# Reshaping a nanobody against the RNase P protein

The target is the protein component of ribonuclease P from *Clostridium acetobutylicum*, part of the enzyme that trims precursor tRNAs. Its binding site spans helices, strands and loops, mixing hydrophobic and positively charged side chains.

Target sequence: MKENRIRKNAEFRRVYRKGKSFSNRLLVLYVYKNYILKDINRIGISVSKKVGKSVVRSRVKRLIGESYRLNSSNLKKGHDFVIIARTACNGKRYSDIEDSIKNLFNKAGLVIYDEKNIT

Starting nanobody: QVQLVETGGGLVQPGGSLRLSCTASGFIDDAGKLTWYRQAPGKQRELVAVIIAIFNDINYTDSVRGRFTISRDNTKNMVYLQMNSLKPEDTAVYYCNVMGSDSWGQGTQVTVSS

Computed backbone of the complex, before any changes:
């Protein structure tokens, strides 16, 4: 499944300027409620130049994108996200990035849990 | 957990200048949003200035544009607000916020009075 990407710079800027932020050691997540696109989530990804050279930054960006794509189906809809990779992402494995992304969406209260198993 | 300490406030005459400092105990890098807010008595806390270094994005509320300058020094974990041409309307407690934290410092009082 292909994730929806933020294409316009102004929309990307709106998310980090107006959105609420959540962070851990690897990533920063900005969350903005999109009152127009209520049925989808969109994502923008940026990697700090301090993470490394272009090849390193491209790899980190791909890992973030893939992790989001594989772990976004259970998120509340109607949001624009911006994820920024911090310097500690250099050399990290997919599993490290995946754990970081899951942690941030949980901190943001955006994960939808199966209510059938609540005791 | 980021801890924040604002300093540099004081009493000044209209037209005067102050430089506020914000010391953060946590890690600051280019990815985080760094902001100054202010709150006058009986009013809501309002955004004054924001910087997000990874995007080269600096912005100000209209009432301070051209008079205030936000800056940072990551080597010292410091955020600054240079306030020039101060007006009585700038009287408030000033707060910094780093990385969108829900934690707030005590703030630093700025009083502009003749």
């Amino acid at each position: 499944m292909k994730e929806n990407r933020i294409r316009k710079n102004a929309e990307f800027r709106r998310v980090y300027r107006k959105g609420k932020s959540f962070s851990n050691r690897l990533l920063v997540l900005y969350v903005y409620k999109n009152y127009i696109l209520k049925d989808i989530n969109r994502i923008g990804i940026s990697v700090s130049k301090k993470v490394g050279k272009s090849v390193v930054r491209s790899r980190v960006k791909r890992l973030i994108g893939e992790s989001y794509r594989l772990n976004s189906s259970n998120l509340k809809k109607g949001h624009d996200f911006v994820i920024i990779a911090r310097t500690a992402c250099n050399g990290k494995r997919y599993s490290d990035i995946e754990d970081s992304i899951k942690n941030l969406f949980n901190k943001a209260g955006l994960v939808i849990y199966d209510e059938k198993n609540i005791t | 957990q980021v801890q924040l300490v604002e300093t540099g406030g004081g009493l000044v005459q209209p037209g005067g200048s102050l430089r506020l400092s914000c010391t953060a105990s946590g890690f600051i890098d280019d990815a985080g949003k760094l902001t100054w807010y202010r709150q006058a008595p009986g009013k809501q806390r309002e955004l004054v200035a924001v910087i997000i270094a990874i995007f080269n994005d600096i912005n100000y509320t209209d009432s301070v544009r051209g008079r205030f300058t936000i800056s940072r020094d990551n080597t010292k974990n410091m955020v600054y607000l240079q306030m020039n041409s101060l007006k009585p309307e700038d009287t408030a407690v000033y707060y910094c916020n780093v990385m969108g934290s829900d934690s707030w410092g005590q703030g630093t009082q700025v009083t502009v009075s003749s």

All structures and outcomes here are computational predictions, untested by experiment. Each variant makes one replacement in the working design, the best binder so far. Residues are numbered sequentially along each chain, not by an antibody scheme, and CDR1 to CDR3 are the nanobody's binding loops.

## 1. F27I

Does F27I, in CDR1, leave the target bound more firmly? No, the predicted hold is about the same.

Phenylalanine only grazes target Arg86. Isoleucine makes a backbone hydrogen bond to it, and binder Met99 adds one to target Ser23, but neither brings a clear benefit. Phe27 stays.

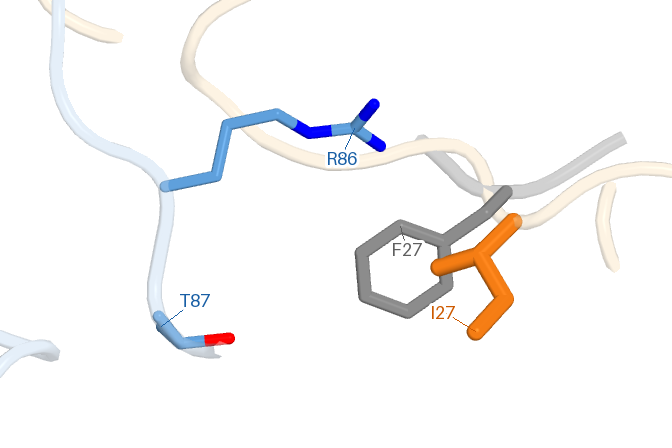
F27I near target Arg86 and Thr87, with the old side chain gray, the new one orange and target residues blue. Each close-up shows one of several predicted models, with close polar atoms joined by dashes; the description keeps to bonds found in a majority of the models.

## 2. A31W

Say we put A31W into CDR1: gain, loss or no real change? A large predicted loss.

Alanine rests against target Ile84 and makes a backbone hydrogen bond to target Tyr30. With tryptophan, the binder cannot be placed reliably, perhaps because the double ring has no room.

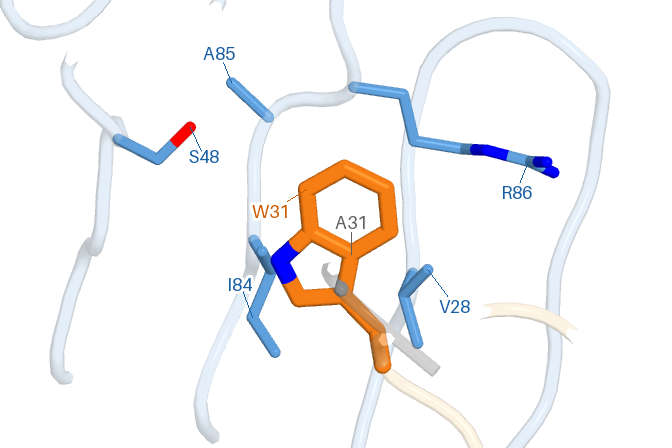
A31W beside target Val28, Ile84 and Arg86.

## 3. I54L

Does I54L, in CDR2, make the binder stick better? No, modelled binding gets worse.

Isoleucine lies against target Ser48 and Ile84, while the leucine variant has no dependable pose. The side chains are equal in size, so where they branch may matter.

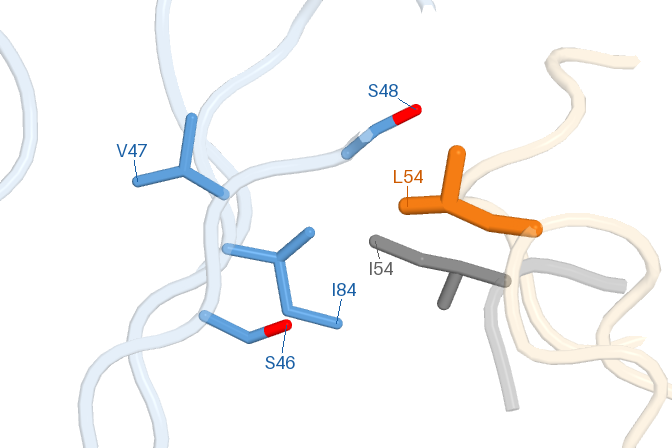
I54L beside target Ser46, Ser48 and Ile84.

## 4. A31Q

How does predicted affinity change with A31Q? It falls.

Glutamine keeps the contact with target Ile84, reaches Ser48 and hydrogen-bonds to Ser46, but loses alanine's backbone bond to Tyr30. The binder shifts, gaining some packing elsewhere while its Asp29 loses a salt bridge to target Arg86. Accommodating the longer side chain seems to cost more than it returns.

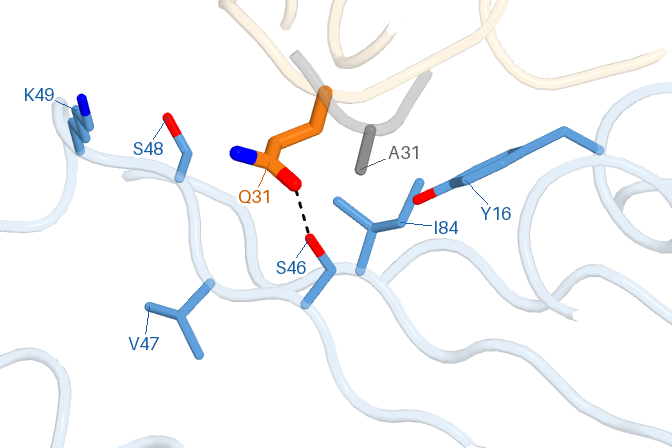
A31Q near target Ser46, Ser48 and Ile84, with the old binder laid onto the new pose.

## 5. G100N

Is the target held more firmly with G100N, in CDR3? No, about as firmly, the prediction says.

Glycine's backbone hydrogen bond to target Ser21 gives way to a glancing contact, while binder Met99 picks up packing against target Val28. These may offset each other, and Gly100 stays.

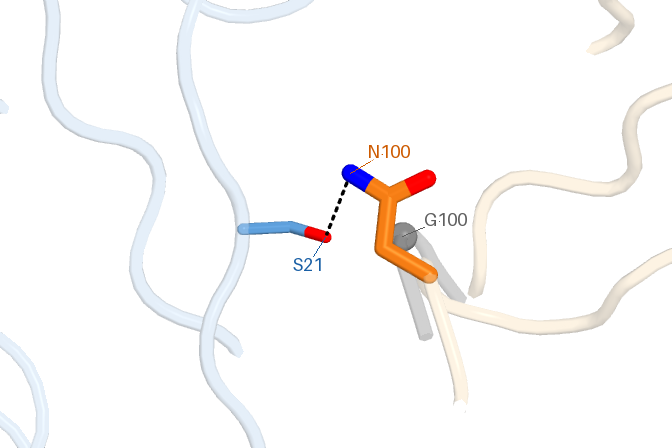
G100N beside target Ser21.

## 6. K33R

Suppose CDR1 carries K33R: is that a gain, a loss or neither? A predicted gain.

Both residues hydrogen-bond to the target backbone at Tyr16, Arg17 and Gly19, and both meet target Tyr30 through packing and a backbone bond. Arginine keeps the charge and has a broader, flatter tip, but the contacts do not explain its advantage. K33R joins the working design.

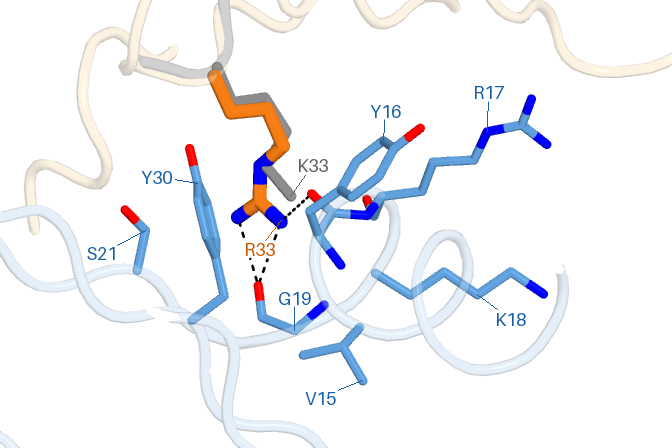
K33R among target Tyr16, Arg17, Gly19 and Tyr30.

## 7. G32F

Does G32F, next door in CDR1, help the binder stick? Yes, computed binding improves.

Glycine hardly reaches target Tyr30, whereas phenylalanine lies across target Ser23, Val28 and Arg86, probably covering unused surface. Nearby, binder Asp29 gains packing against target Arg86, and binder Ala31 against target Val28. Binder Asp30 trades a hydrogen bond with target Ser48 for a salt bridge with Lys50. The working design now carries G32F and K33R.

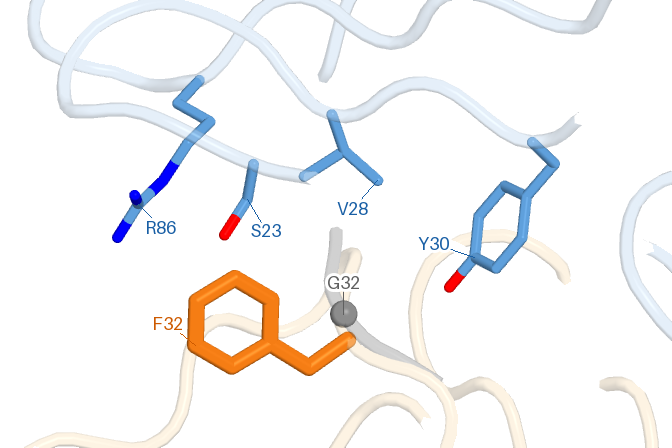
G32F beside target Ser23, Val28, Tyr30 and Arg86.

## 8. F32M

What happens to predicted affinity with F32M? It drops.

Methionine gives up the ring's packing and merely brushes target Tyr30 and Arg86. Binder Asp30 also swaps its salt bridge back for the bond to target Ser48. A slim, flexible chain seems to cover this patch less well than a flat ring.

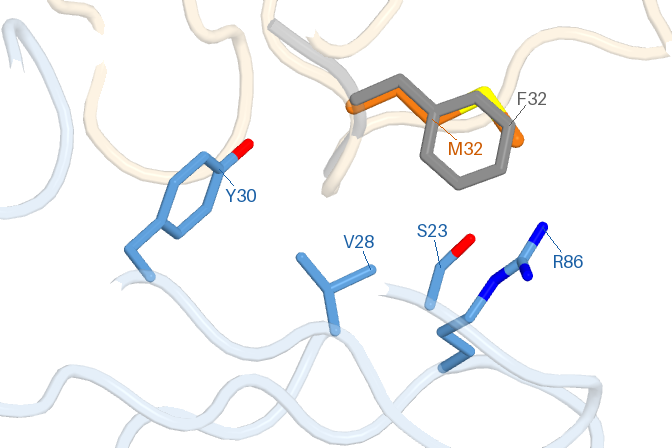
F32M beside target Ser23, Val28, Tyr30 and Arg86.

## 9. F55Y

Does F55Y, in CDR2, tighten the hold on the target? No, the modelled hold is much the same.

Both rings nestle against target Phe12, Tyr16, Ser46 and Ile84. Tyrosine adds a hydrogen bond to that serine, which may only repay the cost of taking its hydroxyl out of water. Phe55 stays.

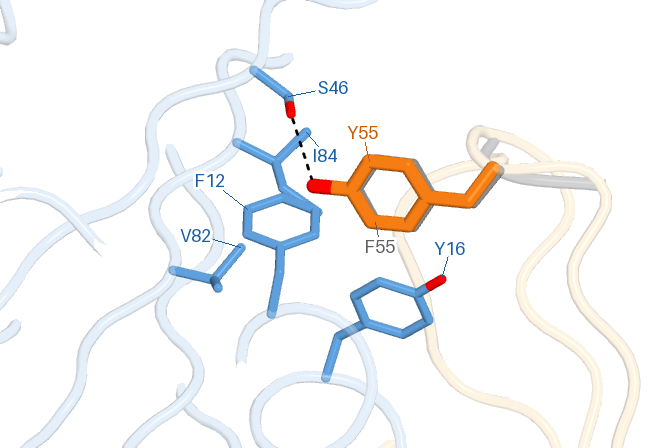
F55Y among target Phe12, Tyr16, Ser46 and Ile84.

## 10. N59Q

Say we make N59Q in CDR2: does binding gain or lose? No real change is predicted.

Asparagine and the longer glutamine both lean on target Arg17. The extra reach finds no new partner, and Asn59 stays.

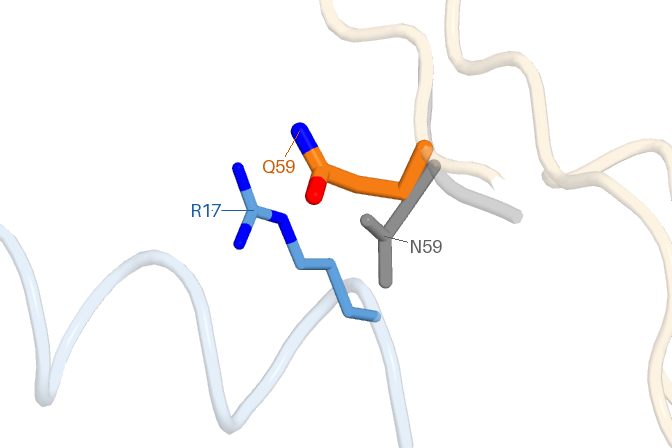
N59Q beside target Arg17.

## 11. R33K

With Phe32 in place, does the reversal R33K make the binder stick better? No, predicted binding worsens.

In the working design, Arg33 both packs against target Arg17 and hydrogen-bonds to its backbone. Lysine loses those contacts while keeping the others. Since both residues are positive, arginine's advantage probably comes from its shape.

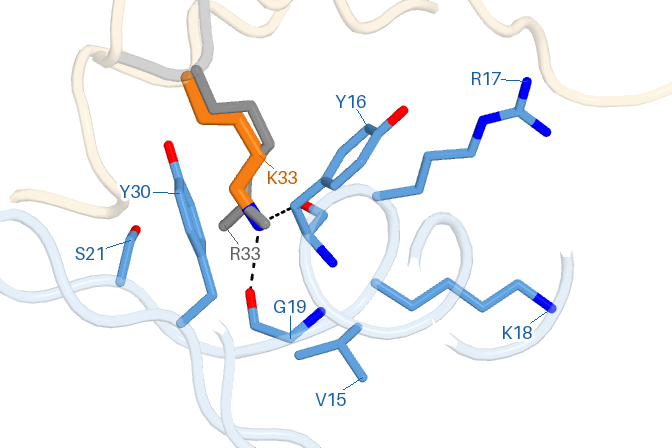
R33K among target Tyr16, Arg17, Gly19 and Tyr30.

## 12. R33L

How does predicted affinity respond to R33L? It holds steady.

Leucine forfeits the hydrogen bonds to the target backbone at Tyr16, Arg17 and Gly19, but packs against Tyr16 as well as Tyr30. Binder Ile52 also reaches target Tyr30. Hydrophobic contact apparently compensates, so a positive charge looks optional here. The working design keeps Arg33.

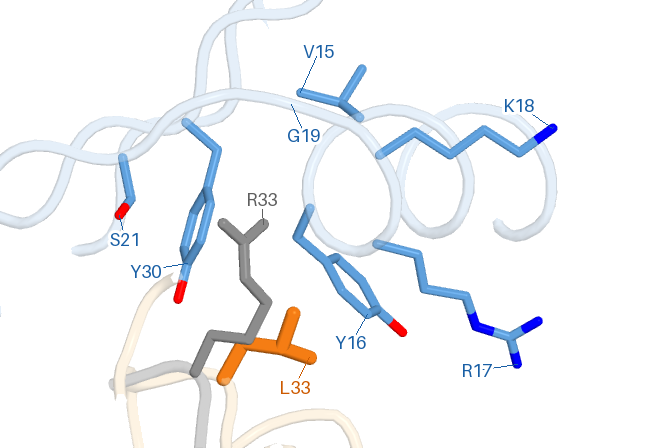
R33L among target Tyr16, Arg17, Gly19 and Tyr30.

## 13. R33D

Does R33D leave the target more firmly bound? No, far less firmly in the prediction.

No trustworthy pose emerges, so the new contacts are unknown. Aspartate is short and negative, and can probably supply neither arginine's hydrogen bonds to backbone oxygens nor leucine's hydrophobic packing.

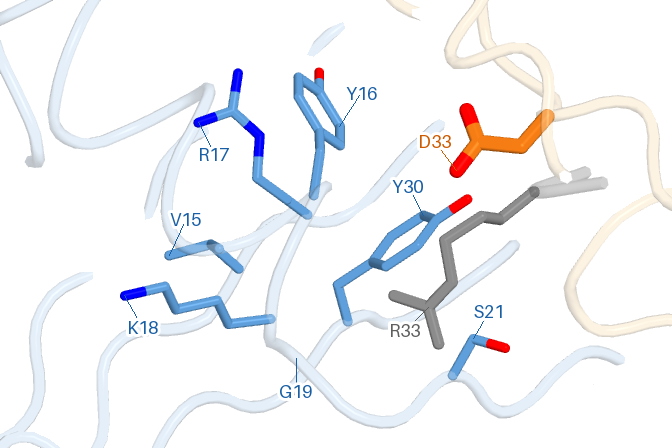
R33D among target Tyr16, Arg17, Gly19 and Tyr30.

## 14. D30Q

What if CDR1 takes D30Q: gain, loss or neither? Neither, as modelled.

The salt bridge to target Lys50 becomes simple packing against the same residue. That charge pair appears dispensable, though Asp30 stays in the working design.

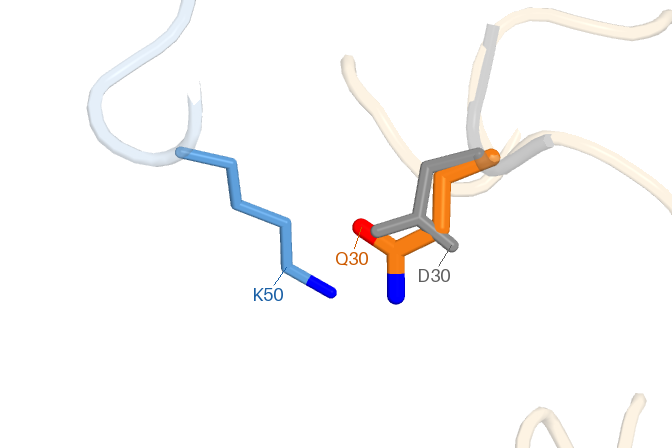
D30Q beside target Lys50.

## 15. F55W

Will the binder stick better with F55W? No, binding is expected to worsen.

Tryptophan still meets target Phe12, Tyr16 and Ile84, but loses Ser46. Binder Ala31 also parts from target Val28, and binder Ile54 from target Ile84. The larger ring may be pushing its neighbours out of place.

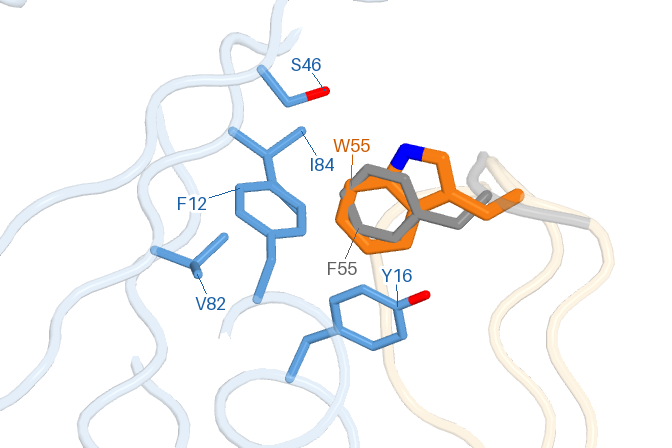
F55W among target Phe12, Tyr16, Ser46 and Ile84.

## 16. D29F

What does D29F, in CDR1, do to predicted affinity? It lowers it sharply.

Aspartate both packs against target Arg86 and forms a salt bridge with it. Phenylalanine preserves only the packing, which suggests that this charge pair matters much more than the one with target Lys50.

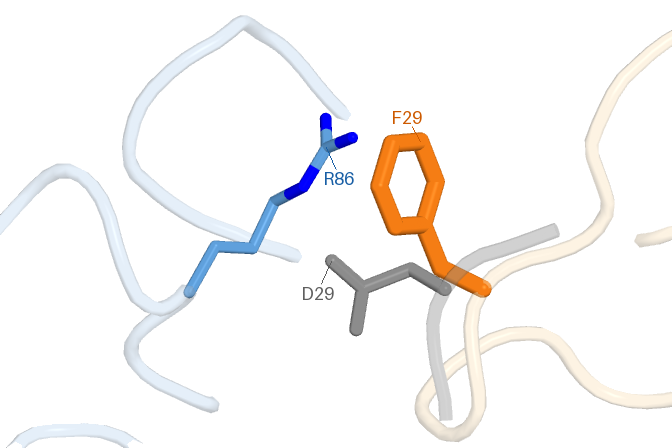
D29F beside target Arg86.

## 17. A31L

Is the target gripped more firmly with A31L? No, the predicted grip is far weaker.

Leucine keeps alanine's contacts and adds target Arg86. However, binder Asp29 stops packing against that arginine, and binder Ile54 loses target Ile84. As with tryptophan and glutamine, extra bulk here seems to crowd the interface.

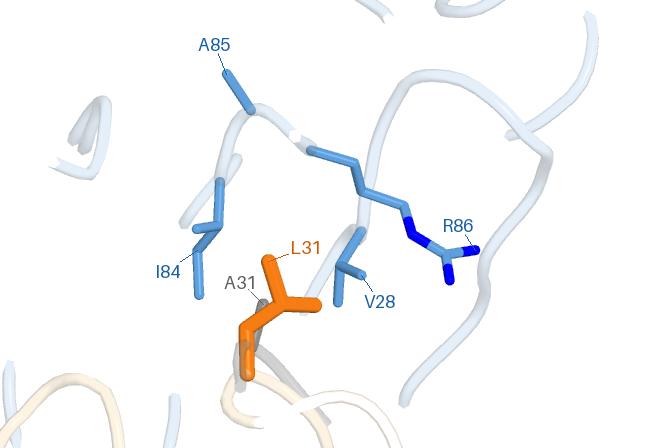
A31L beside target Val28, Ile84 and Arg86.

## 18. I52L

Say we introduce I52L into CDR2: gain, loss or no real change? A predicted loss.

Leucine keeps isoleucine's contact with target Tyr16 and adds Arg17. Other contacts form too, but binder Phe55 lets go of target Ser46 and Ile84, and binder Asp57 of target Tyr16. Unseating Phe55 may outweigh the additions.

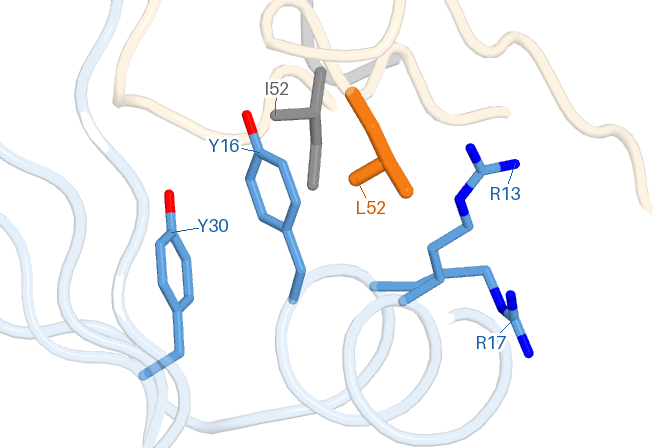
I52L near target Arg13, Tyr16, Arg17 and Tyr30.

## What this target wants from a binder

The best design carries G32F and K33R. Its predicted binding is far better than that of the starting nanobody, and its interface is modelled with confidence.

Final sequence: QVQLVETGGGLVQPGGSLRLSCTASGFIDDAFRLTWYRQAPGKQRELVAVIIAIFNDINYTDSVRGRFTISRDNTKNMVYLQMNSLKPEDTAVYYCNVMGSDSWGQGTQVTVSS

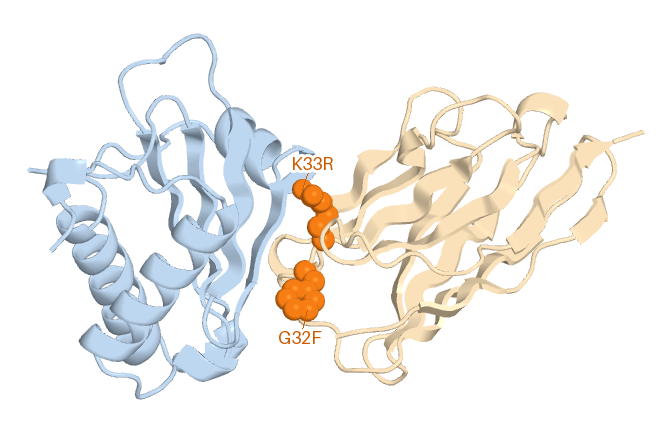
The final complex, with the target pale blue, the binder pale orange and the G32F and K33R side chains as orange spheres.

In CDR1, the predictions favor aspartate at binder position 29 to pair with target Arg86, a small alanine at 31, and an aromatic ring at 32 to cover target Ser23, Val28 and Arg86. Binder position 33 can take arginine, which bonds to the target backbone, or leucine, which packs against two target tyrosines.

In CDR2, they favor isoleucine at binder positions 52 and 54, and phenylalanine or tyrosine at 55, against target Phe12, Tyr16 and Ile84. Binder Asp57 forms a salt bridge with target Arg17, and binder Met99 a backbone bond with target Ser21, though neither is varied here. Binder positions 27, 30, 59 and 100 each tolerate the one replacement tried.

The predictions argue against giving up the salt bridge at binder position 29, enlarging 31, using glycine or methionine at 32, or putting lysine or especially aspartate at 33. They also disfavor leucine at 52 or 54 and tryptophan at 55. On this surface, an added contact seems worth little if it dislodges the packing around it.